Substitutions in a nanobody against an MmcQ-like protein

Target, an MmcQ-like protein: MVELSDIRAATDGLPRSYEVLVRDRIKFRVGQIVYLAVAPDERSMGIAFPRDERDAAIAAEPAKFFRPVPSDERYQWIQVHLDAIDRTELRELVLDAWQLCVPQRVAAEYLARPHRK

Starting nanobody binder, numbered sequentially along the chain: DVQLQASGGGSVQAGGSLRLSCVASQNISYFVSLGWYRQVPGSQRERVALINSYSTDYAGSVEGRFTISRDNAKNSIYLQMNNLKPEDSAVYYCRARYVREYWGQGTQVTVSS

Every structure and binding outcome described here was predicted by computation, and none was measured.

The first step made Ser53Thr, Asp57Glu and Arg100Glu in the starting design, the initial reference. In the binder's CDR2, Ser53 lay against target Tyr110 and Leu111 and Asp57 hydrogen-bonded to target Thr88, while Arg100 in CDR3 formed a salt bridge with target Glu53. Following these substitutions, the complex was predicted to be far less stable. No reliable binding pose emerged. Placing a glutamate opposite target Glu53 probably turned attraction into repulsion, although the three effects could not be separated.

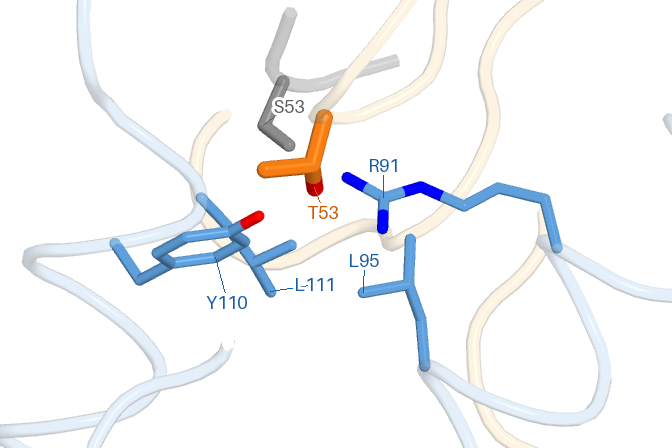
Ser53Thr overlaid on the reference pose, with the old side chain gray, the new one orange, and target Arg91, Leu95, Tyr110 and Leu111 blue. Each close-up shows one of several predicted models, with close polar atoms joined by dashes; the text goes by what most predictions agree on, which may be fewer bonds.

The second step combined Tyr54Leu, Arg95Tyr and Arg97Lys. Binder Tyr54 in CDR2 only grazed target Arg91, Tyr110 and the C-terminal tail. In CDR3, Arg95 formed a salt bridge with target Glu92, and Arg97 paired with both Glu92 and Asp96. Were the binder to take on this set, the predicted result would be a large loss of binding. The variant could not be placed with confidence, plausibly because its pairing with those acidic helix residues had been disturbed.

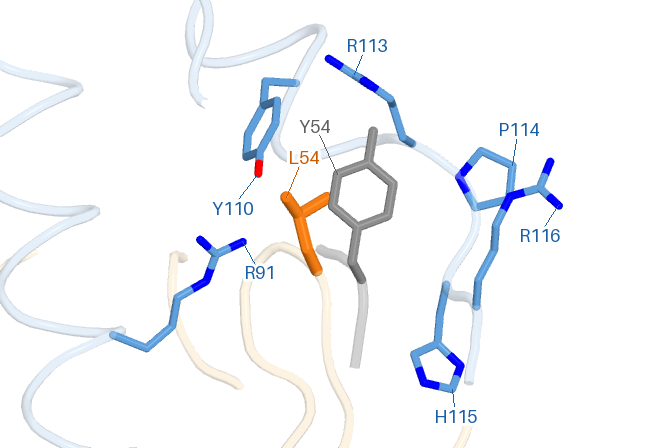
Tyr54Leu overlaid on the reference pose, near target Arg91, Tyr110 and His115.

Leu50Gln changed a CDR2 residue that lightly brushed target Thr88 and Glu92. Once it was made, the modelled interaction was severely undermined, and no dependable pose remained. Such faint contacts did not explain the loss; the leucine may have supported the binder's own surface.

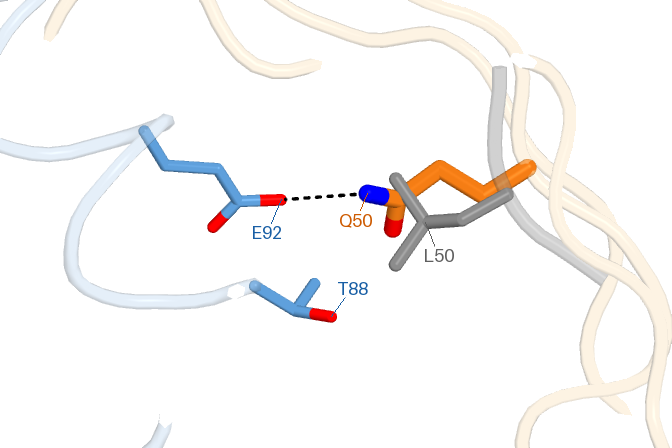
Leu50Gln beside target Thr88 and Glu92.

Val32Arg, Ser53Lys and Asp57Ala came next. Val32 in CDR1 rested on target Glu92, Leu95 and Asp96, binder Ser53 met target Tyr110 and Leu111, and binder Asp57 bonded to target Thr88. Following these substitutions, the computed complex was much less stable than the reference and had no clear geometry. Long, charged side chains may have fitted poorly against the target's leucines, and alanine could not supply the side-chain hydrogen bond.

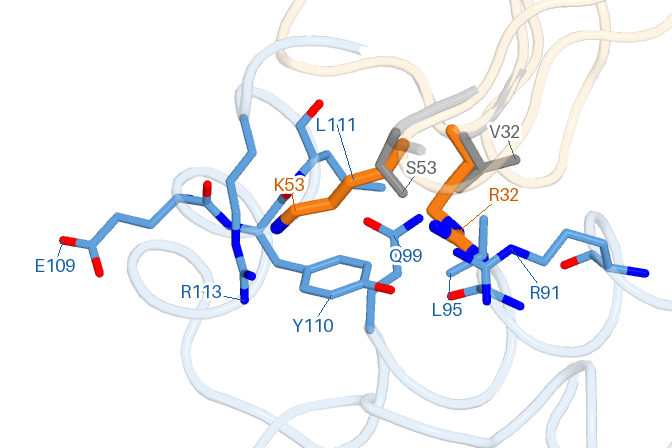
Val32Arg and Ser53Lys overlaid on the reference pose, among target Arg91, Leu95, Gln99, Tyr110 and Leu111.

The fifth step made Tyr30Asp, Leu50Lys and Thr56Val. Tyr30 in CDR1 leaned on target Ala108, while in CDR2 Leu50 skimmed target Thr88 and Glu92 and Thr56 just reached target His115. Were the binder to adopt all three, a large loss of binding would be expected. The prediction gave no trustworthy pose. Losing binder Leu50 might again have been enough, but the other substitutions could have contributed.

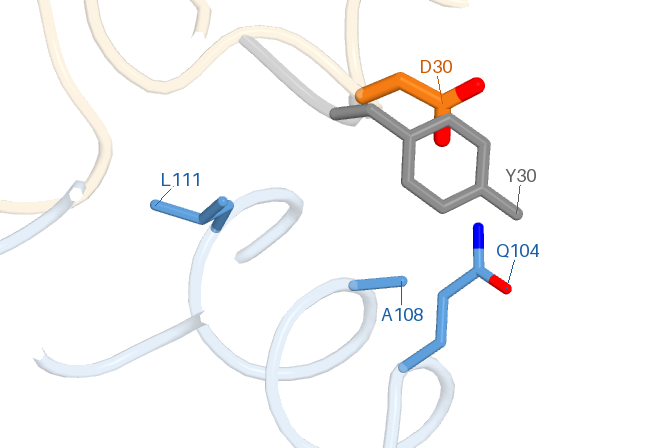
Tyr30Asp overlaid on the reference pose, near target Gln104, Ala108 and Leu111.

Arg97Tyr replaced the CDR3 arginine that bridged target Glu92 and Asp96. Once it was in place, the predicted interaction was greatly weakened, leaving the binder without a defined position. A neutral ring cannot form salt bridges, which suggested that this site depended on arginine's charge and reach.

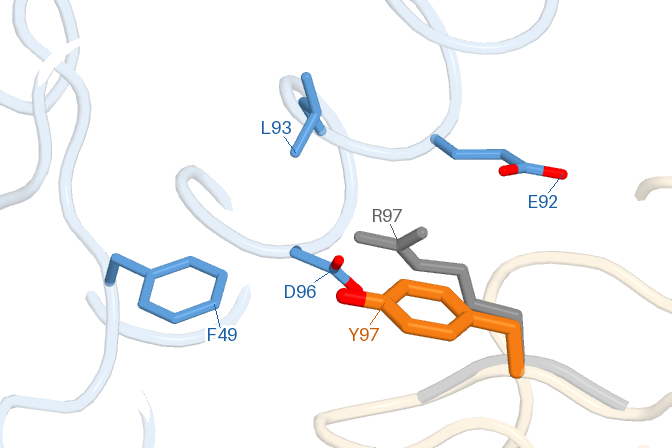
Arg97Tyr overlaid on the reference pose, with target Phe49, Glu92, Leu93 and Asp96.

Asp57Lys reversed the charge of the CDR2 residue that hydrogen-bonded to target Thr88. Following this substitution, the modelled complex was far less stable, and its arrangement was uncertain. The lysine side chain cannot accept a hydrogen bond as aspartate does, and it may also have been repelled by nearby target Arg91.

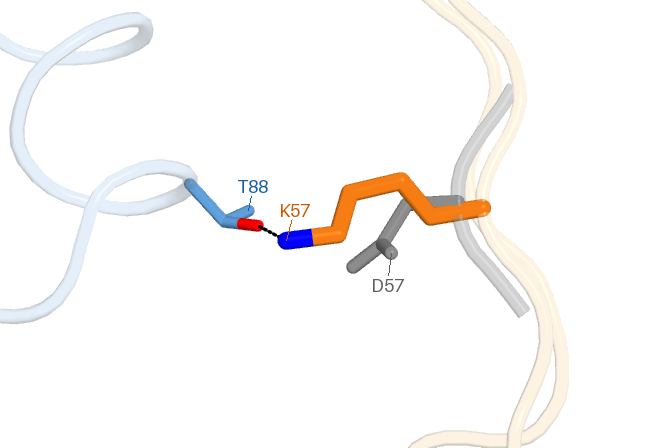
Asp57Lys beside target Thr88.

Val99Leu enlarged a CDR3 residue that sat against target Phe49, Pro50, Glu53 and Asp96, with a backbone hydrogen bond to Asp96. Were the binder to take on this leucine, the predicted result would be an improvement in binding. Leu99 kept the backbone bond and the contacts with target Pro50 and Asp96, and traded Phe49 and Glu53 for target Leu100. Better hydrophobic packing probably outweighed the loss of the salt bridges from binder Arg97 to target Glu92 and from binder Arg100 to target Glu53. This design became the reference.

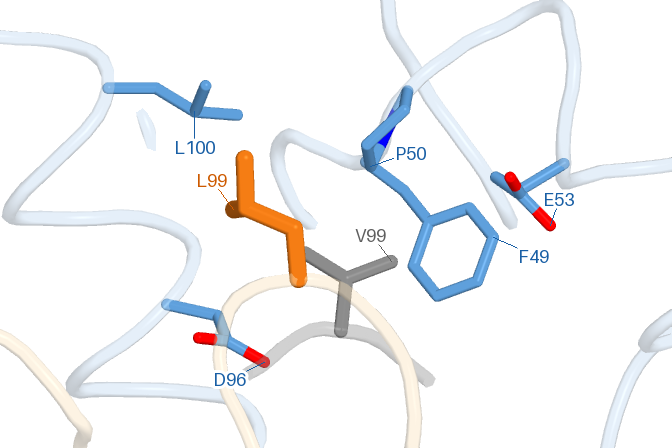
Val99Leu among target Phe49, Pro50, Glu53, Asp96 and Leu100.

Phe31Arg altered a CDR1 residue with only a glancing contact to target Leu111. Once it was made, the computed interaction was badly undermined, and no convincing pose was found. The contacts offered little explanation, though the aromatic ring may have helped to hold CDR1 in shape.

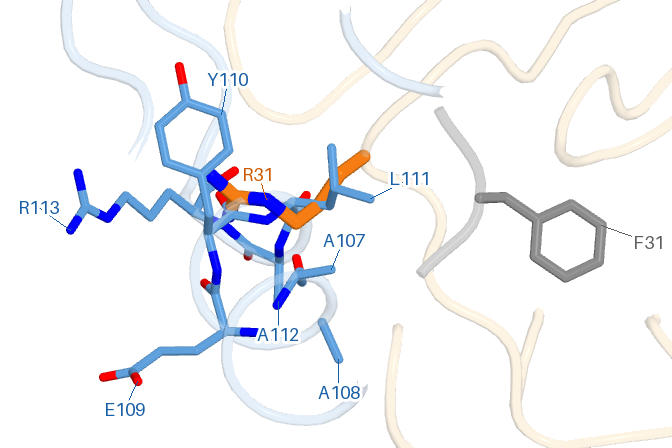
Phe31Arg overlaid on the reference pose, alongside target residues Ala107 to Arg113.

The tenth step made Ser53Val, Tyr54Gln and Thr56Val in CDR2. In the current reference, binder Ser53 hydrogen-bonded to target Arg91 and touched target Tyr110. Binder Tyr54 also lay on Tyr110 and made a backbone hydrogen bond to target His115, which binder Thr56 held through backbone and side-chain bonds. Following these substitutions, the complex was predicted to be more stable.

Binder Val53 now nestled against target Leu95, Tyr110 and Arg113, and Gln54 bonded to the backbone of target Ala10 while touching Arg91. Binder Val56 rested on target His115, and Asp57 gained a salt bridge with target Arg91. The loop seemed to benefit from exchanging bonds to the target's tail for contacts with its helices, although no single substitution could be credited. All three were carried forward.

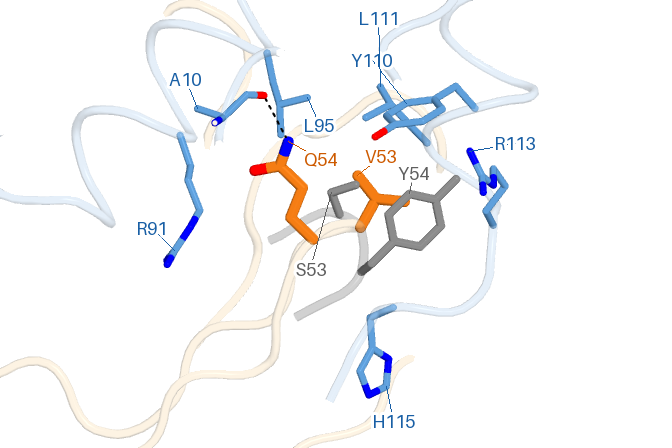
Tyr54Gln and Ser53Val among target Ala10, Arg91, Leu95, Tyr110 and His115.

Val56Thr then restored the original CDR2 residue where valine lay against target His115. Were the binder to take on this reversion, essentially no change in binding would be expected. The threonine made only marginal contact with His115. This implied that the preceding gain owed more to positions 53 and 54, and the reference kept Val56.

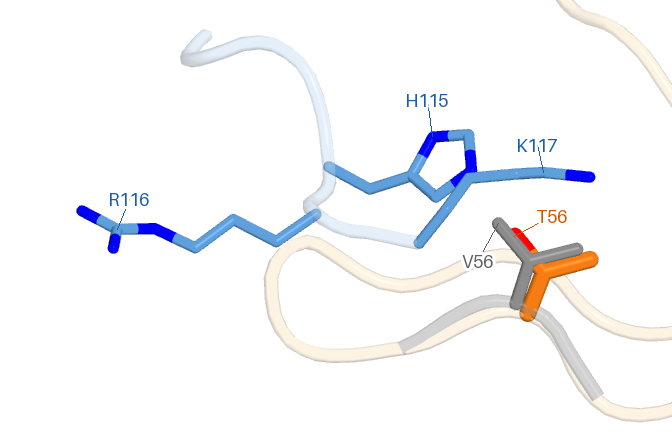
Val56Thr beside target His115, Arg116 and Lys117.

Leu99Phe put an aromatic ring where the CDR3 leucine met target Pro50, Asp96 and Leu100. Once it was made, the predicted interaction was preserved at about the level of the reference. Phe99 kept the same partners and the backbone hydrogen bond, and binder Arg97 regained its salt bridge with target Glu92. The site apparently accepted either of these larger hydrophobic side chains, and Leu99 stayed.

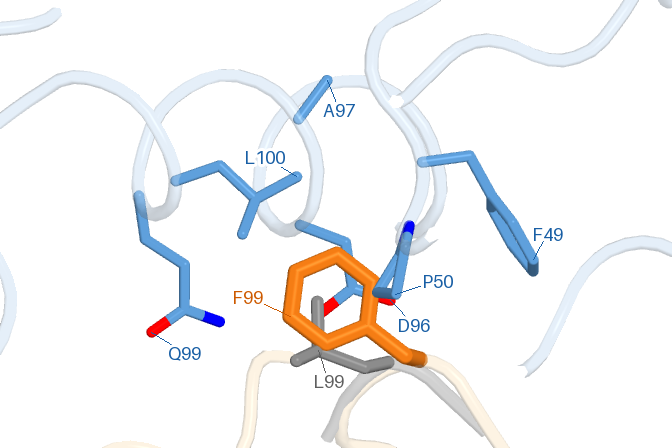
Leu99Phe among target Phe49, Pro50, Asp96 and Leu100.

Tyr98Arg changed the neighbouring CDR3 residue, which rested against target Gln99. Following this substitution, the modelled complex was more stable. Arg98 kept that contact and added a hydrogen bond to Gln99. Elsewhere, binder Asn52 met target Leu95, binder Gln54 settled against target Ala10, and framework Asn72 bonded to the backbone of target Ala112, while binder Val32 lost touch with target Glu92. A long hydrogen-bond donor probably suited the site, and its positive charge may have complemented nearby target Asp96. This design became the reference.

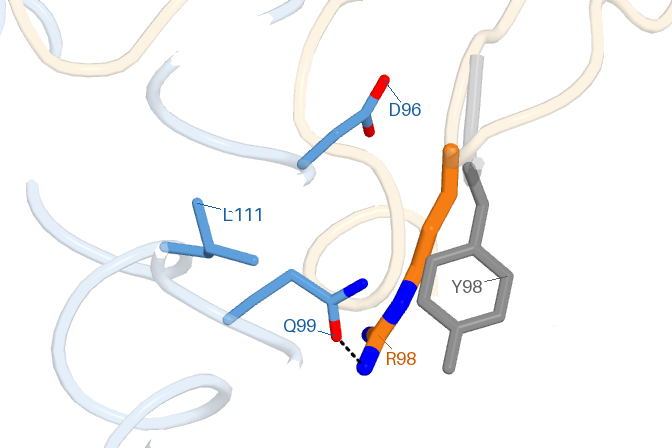
Tyr98Arg near target Asp96, Gln99 and Leu111.

Ser33Asp replaced the CDR1 serine that touched and hydrogen-bonded to target Glu92. Were the binder to carry this aspartate, the predicted result would be a large loss of binding. No pose could be assigned with confidence. The likely cause was the exchange of a small hydrogen-bond donor for a negative charge directly facing the glutamate.

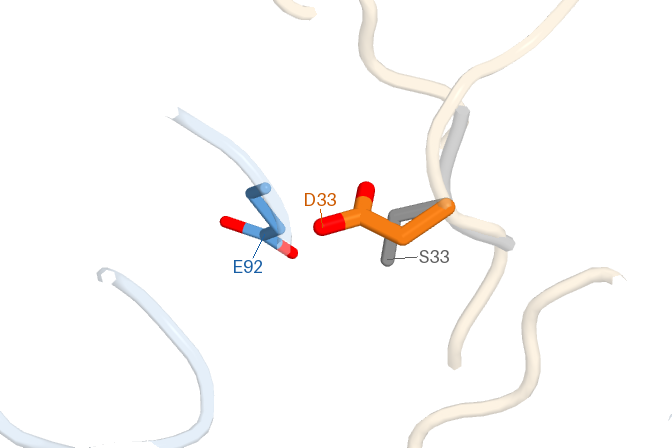
Ser33Asp overlaid on the reference pose, beside target Glu92.

The fifteenth step combined Val53Lys, Ser55Gly and Arg98Lys. Binder Val53 now lay on target Tyr110 and Leu111, while binder Ser55 and Arg98 hydrogen-bonded to target Arg91 and Gln99, respectively. Once these substitutions were made, the computed interaction was severely undermined, with no reliable pose. Lysine at 53 again put a charge against a largely hydrophobic patch, glycine removed a hydroxyl and may have loosened CDR2, and lysine at 98 may not have reproduced arginine's bond. Any of these could have been responsible.

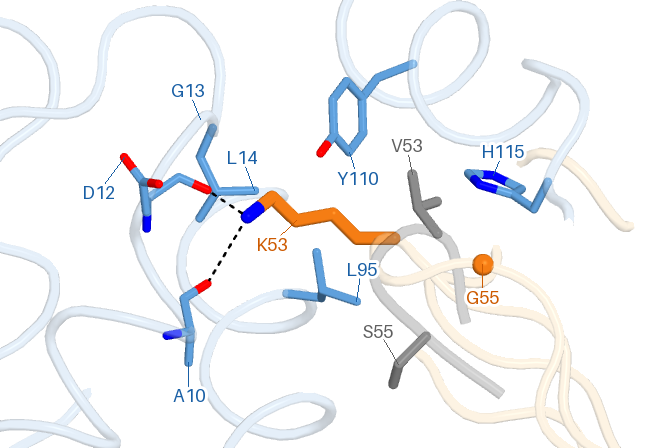
Val53Lys and Ser55Gly near target Ala10, Leu14, Leu95, Tyr110 and His115.

Val32Ile, Gln54Tyr and Val56Thr were then made together. Binder Val32 contacted target Leu95, Asp96 and Leu111, Gln54 bonded to the backbone of target Ala10, and Val56 touched target His115. Following these substitutions, the predicted complex was less stable than the reference.

Binder Ile32 added a contact with target Glu92, Tyr54 kept the Ala10 bond while reaching target Arg91 and Leu95, and Thr56 hydrogen-bonded to target His115. However, binder Asn52 left target Leu95, binder Asp57 lost its bond to target Thr88, and binder Glu101 came close to the like charge of target Glu92. Since Val56Thr alone had been neutral, the bulkier residues at 32 or 54 may have shifted the binder at the expense of contacts elsewhere.

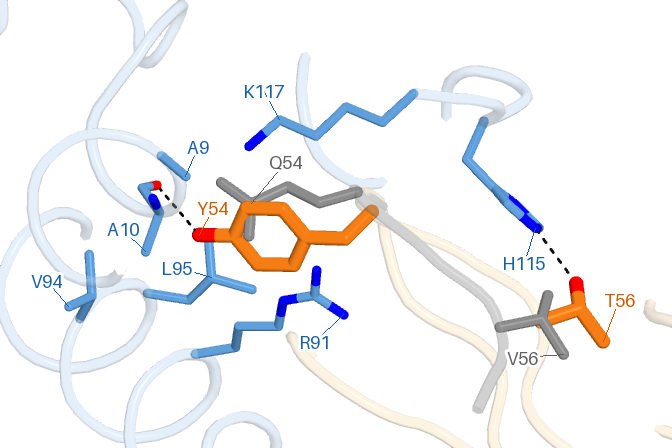
Gln54Tyr and Val56Thr among target Ala10, Arg91, Leu95 and His115.

Arg100Pro replaced a CDR3 arginine that, in this reference, again formed a salt bridge with target Glu53. Were the binder to take on this proline, the expected result would be a loss of binding. Pro100 made no lasting contact, binder Arg98 let go of target Gln99, and binder Leu99 lost its backbone bond to target Asp96, although binder Tyr30 met target Ala108. An earlier design had improved while losing the Glu53 bridge, so distortion of the loop by proline may have mattered more than the missing charge.

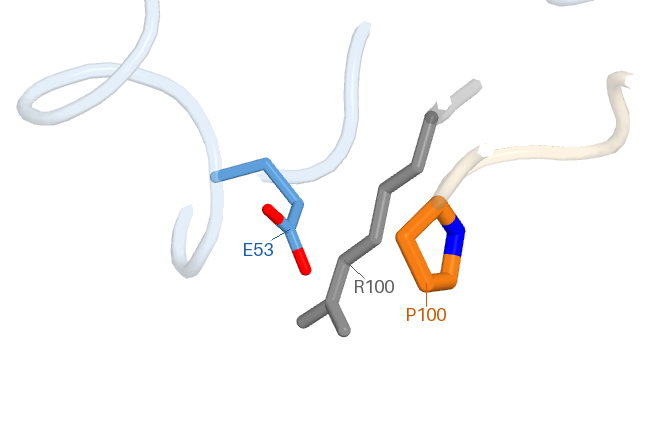
Arg100Pro beside target Glu53.

Asp57Pro changed the CDR2 residue that hydrogen-bonded to target Thr88 and paired with target Arg91. Once it was made, the modelled interaction was weakened. Pro57 scarcely reached Thr88, binder Asn52 parted from target Leu95, and binder Gln54 lost its hold on target Ala10. The aspartate's polar bonds probably helped to seat the rest of CDR2, though proline's rigid backbone could also have played a part.

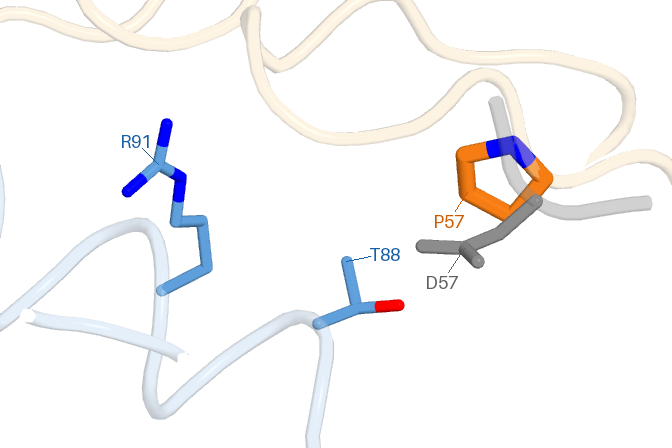
Asp57Pro beside target Thr88 and Arg91.

Arg98Gln put a shorter, neutral side chain where the CDR3 arginine touched and hydrogen-bonded to target Gln99. Following this substitution, the complex was predicted to be far less stable. Gln98 only brushed target Asp96 and Gln99. Binder Tyr30 gained a contact with target Ala108, but binder Asn52 and Asn72 lost the contacts with target Leu95 and Ala112 that had arrived with Arg98. Polarity alone seemed insufficient here without arginine's length or charge.

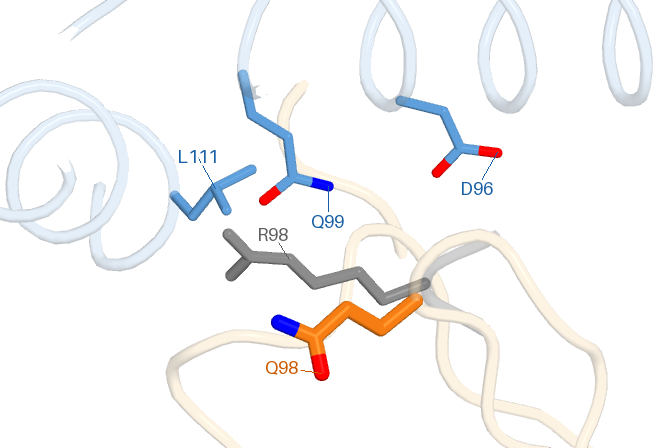
Arg98Gln near target Asp96, Gln99 and Leu111.

The best design was therefore the reference established at the thirteenth step, carrying Ser53Val, Tyr54Gln, Thr56Val, Tyr98Arg and Val99Leu. It was predicted to bind far better than the starting nanobody, with a confidently modelled interface.

Final sequence: DVQLQASGGGSVQAGGSLRLSCVASQNISYFVSLGWYRQVPGSQRERVALINVQSVDYAGSVEGRFTISRDNAKNSIYLQMNNLKPEDSAVYYCRARRLREYWGQGTQVTVSS

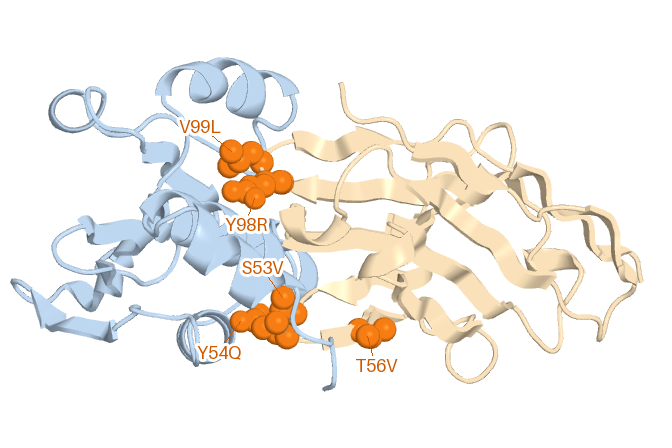
The whole final complex, with the target pale blue, the binder pale orange and the side chains that differ from the start as orange spheres.

Overall, the predictions favored a binder that met the target's helix at Glu92, Asp96 and Gln99 with positive charges and hydrogen-bond donors, namely arginines at binder positions 95, 97 and 98 and serine at 33. Beside these, they favored leucine or phenylalanine at binder position 99, reaching target Pro50 and Leu100 while its backbone bonded to Asp96. Binder Arg100 and framework Arg47 added salt bridges to target Glu53 and Asp86, although Arg47 was never varied.

In CDR2, the predictions favored aspartate at 57, facing target Thr88 and Arg91, and the combination of valine at 53 against target Tyr110 and Leu111 with glutamine at 54 against target Ala10. Binder position 56 accepted valine or threonine. They disfavored an acid at binder position 33, lysine at 57, proline at 57 or 100, and the neutral replacements tried for Arg97 and Arg98. Larger side chains at 32 and lysine at 53 also fared poorly, though only ever in combination. Finally, they favored keeping binder Phe31 and Leu50, which hardly contacted the target but whose polar replacements brought large predicted losses of binding.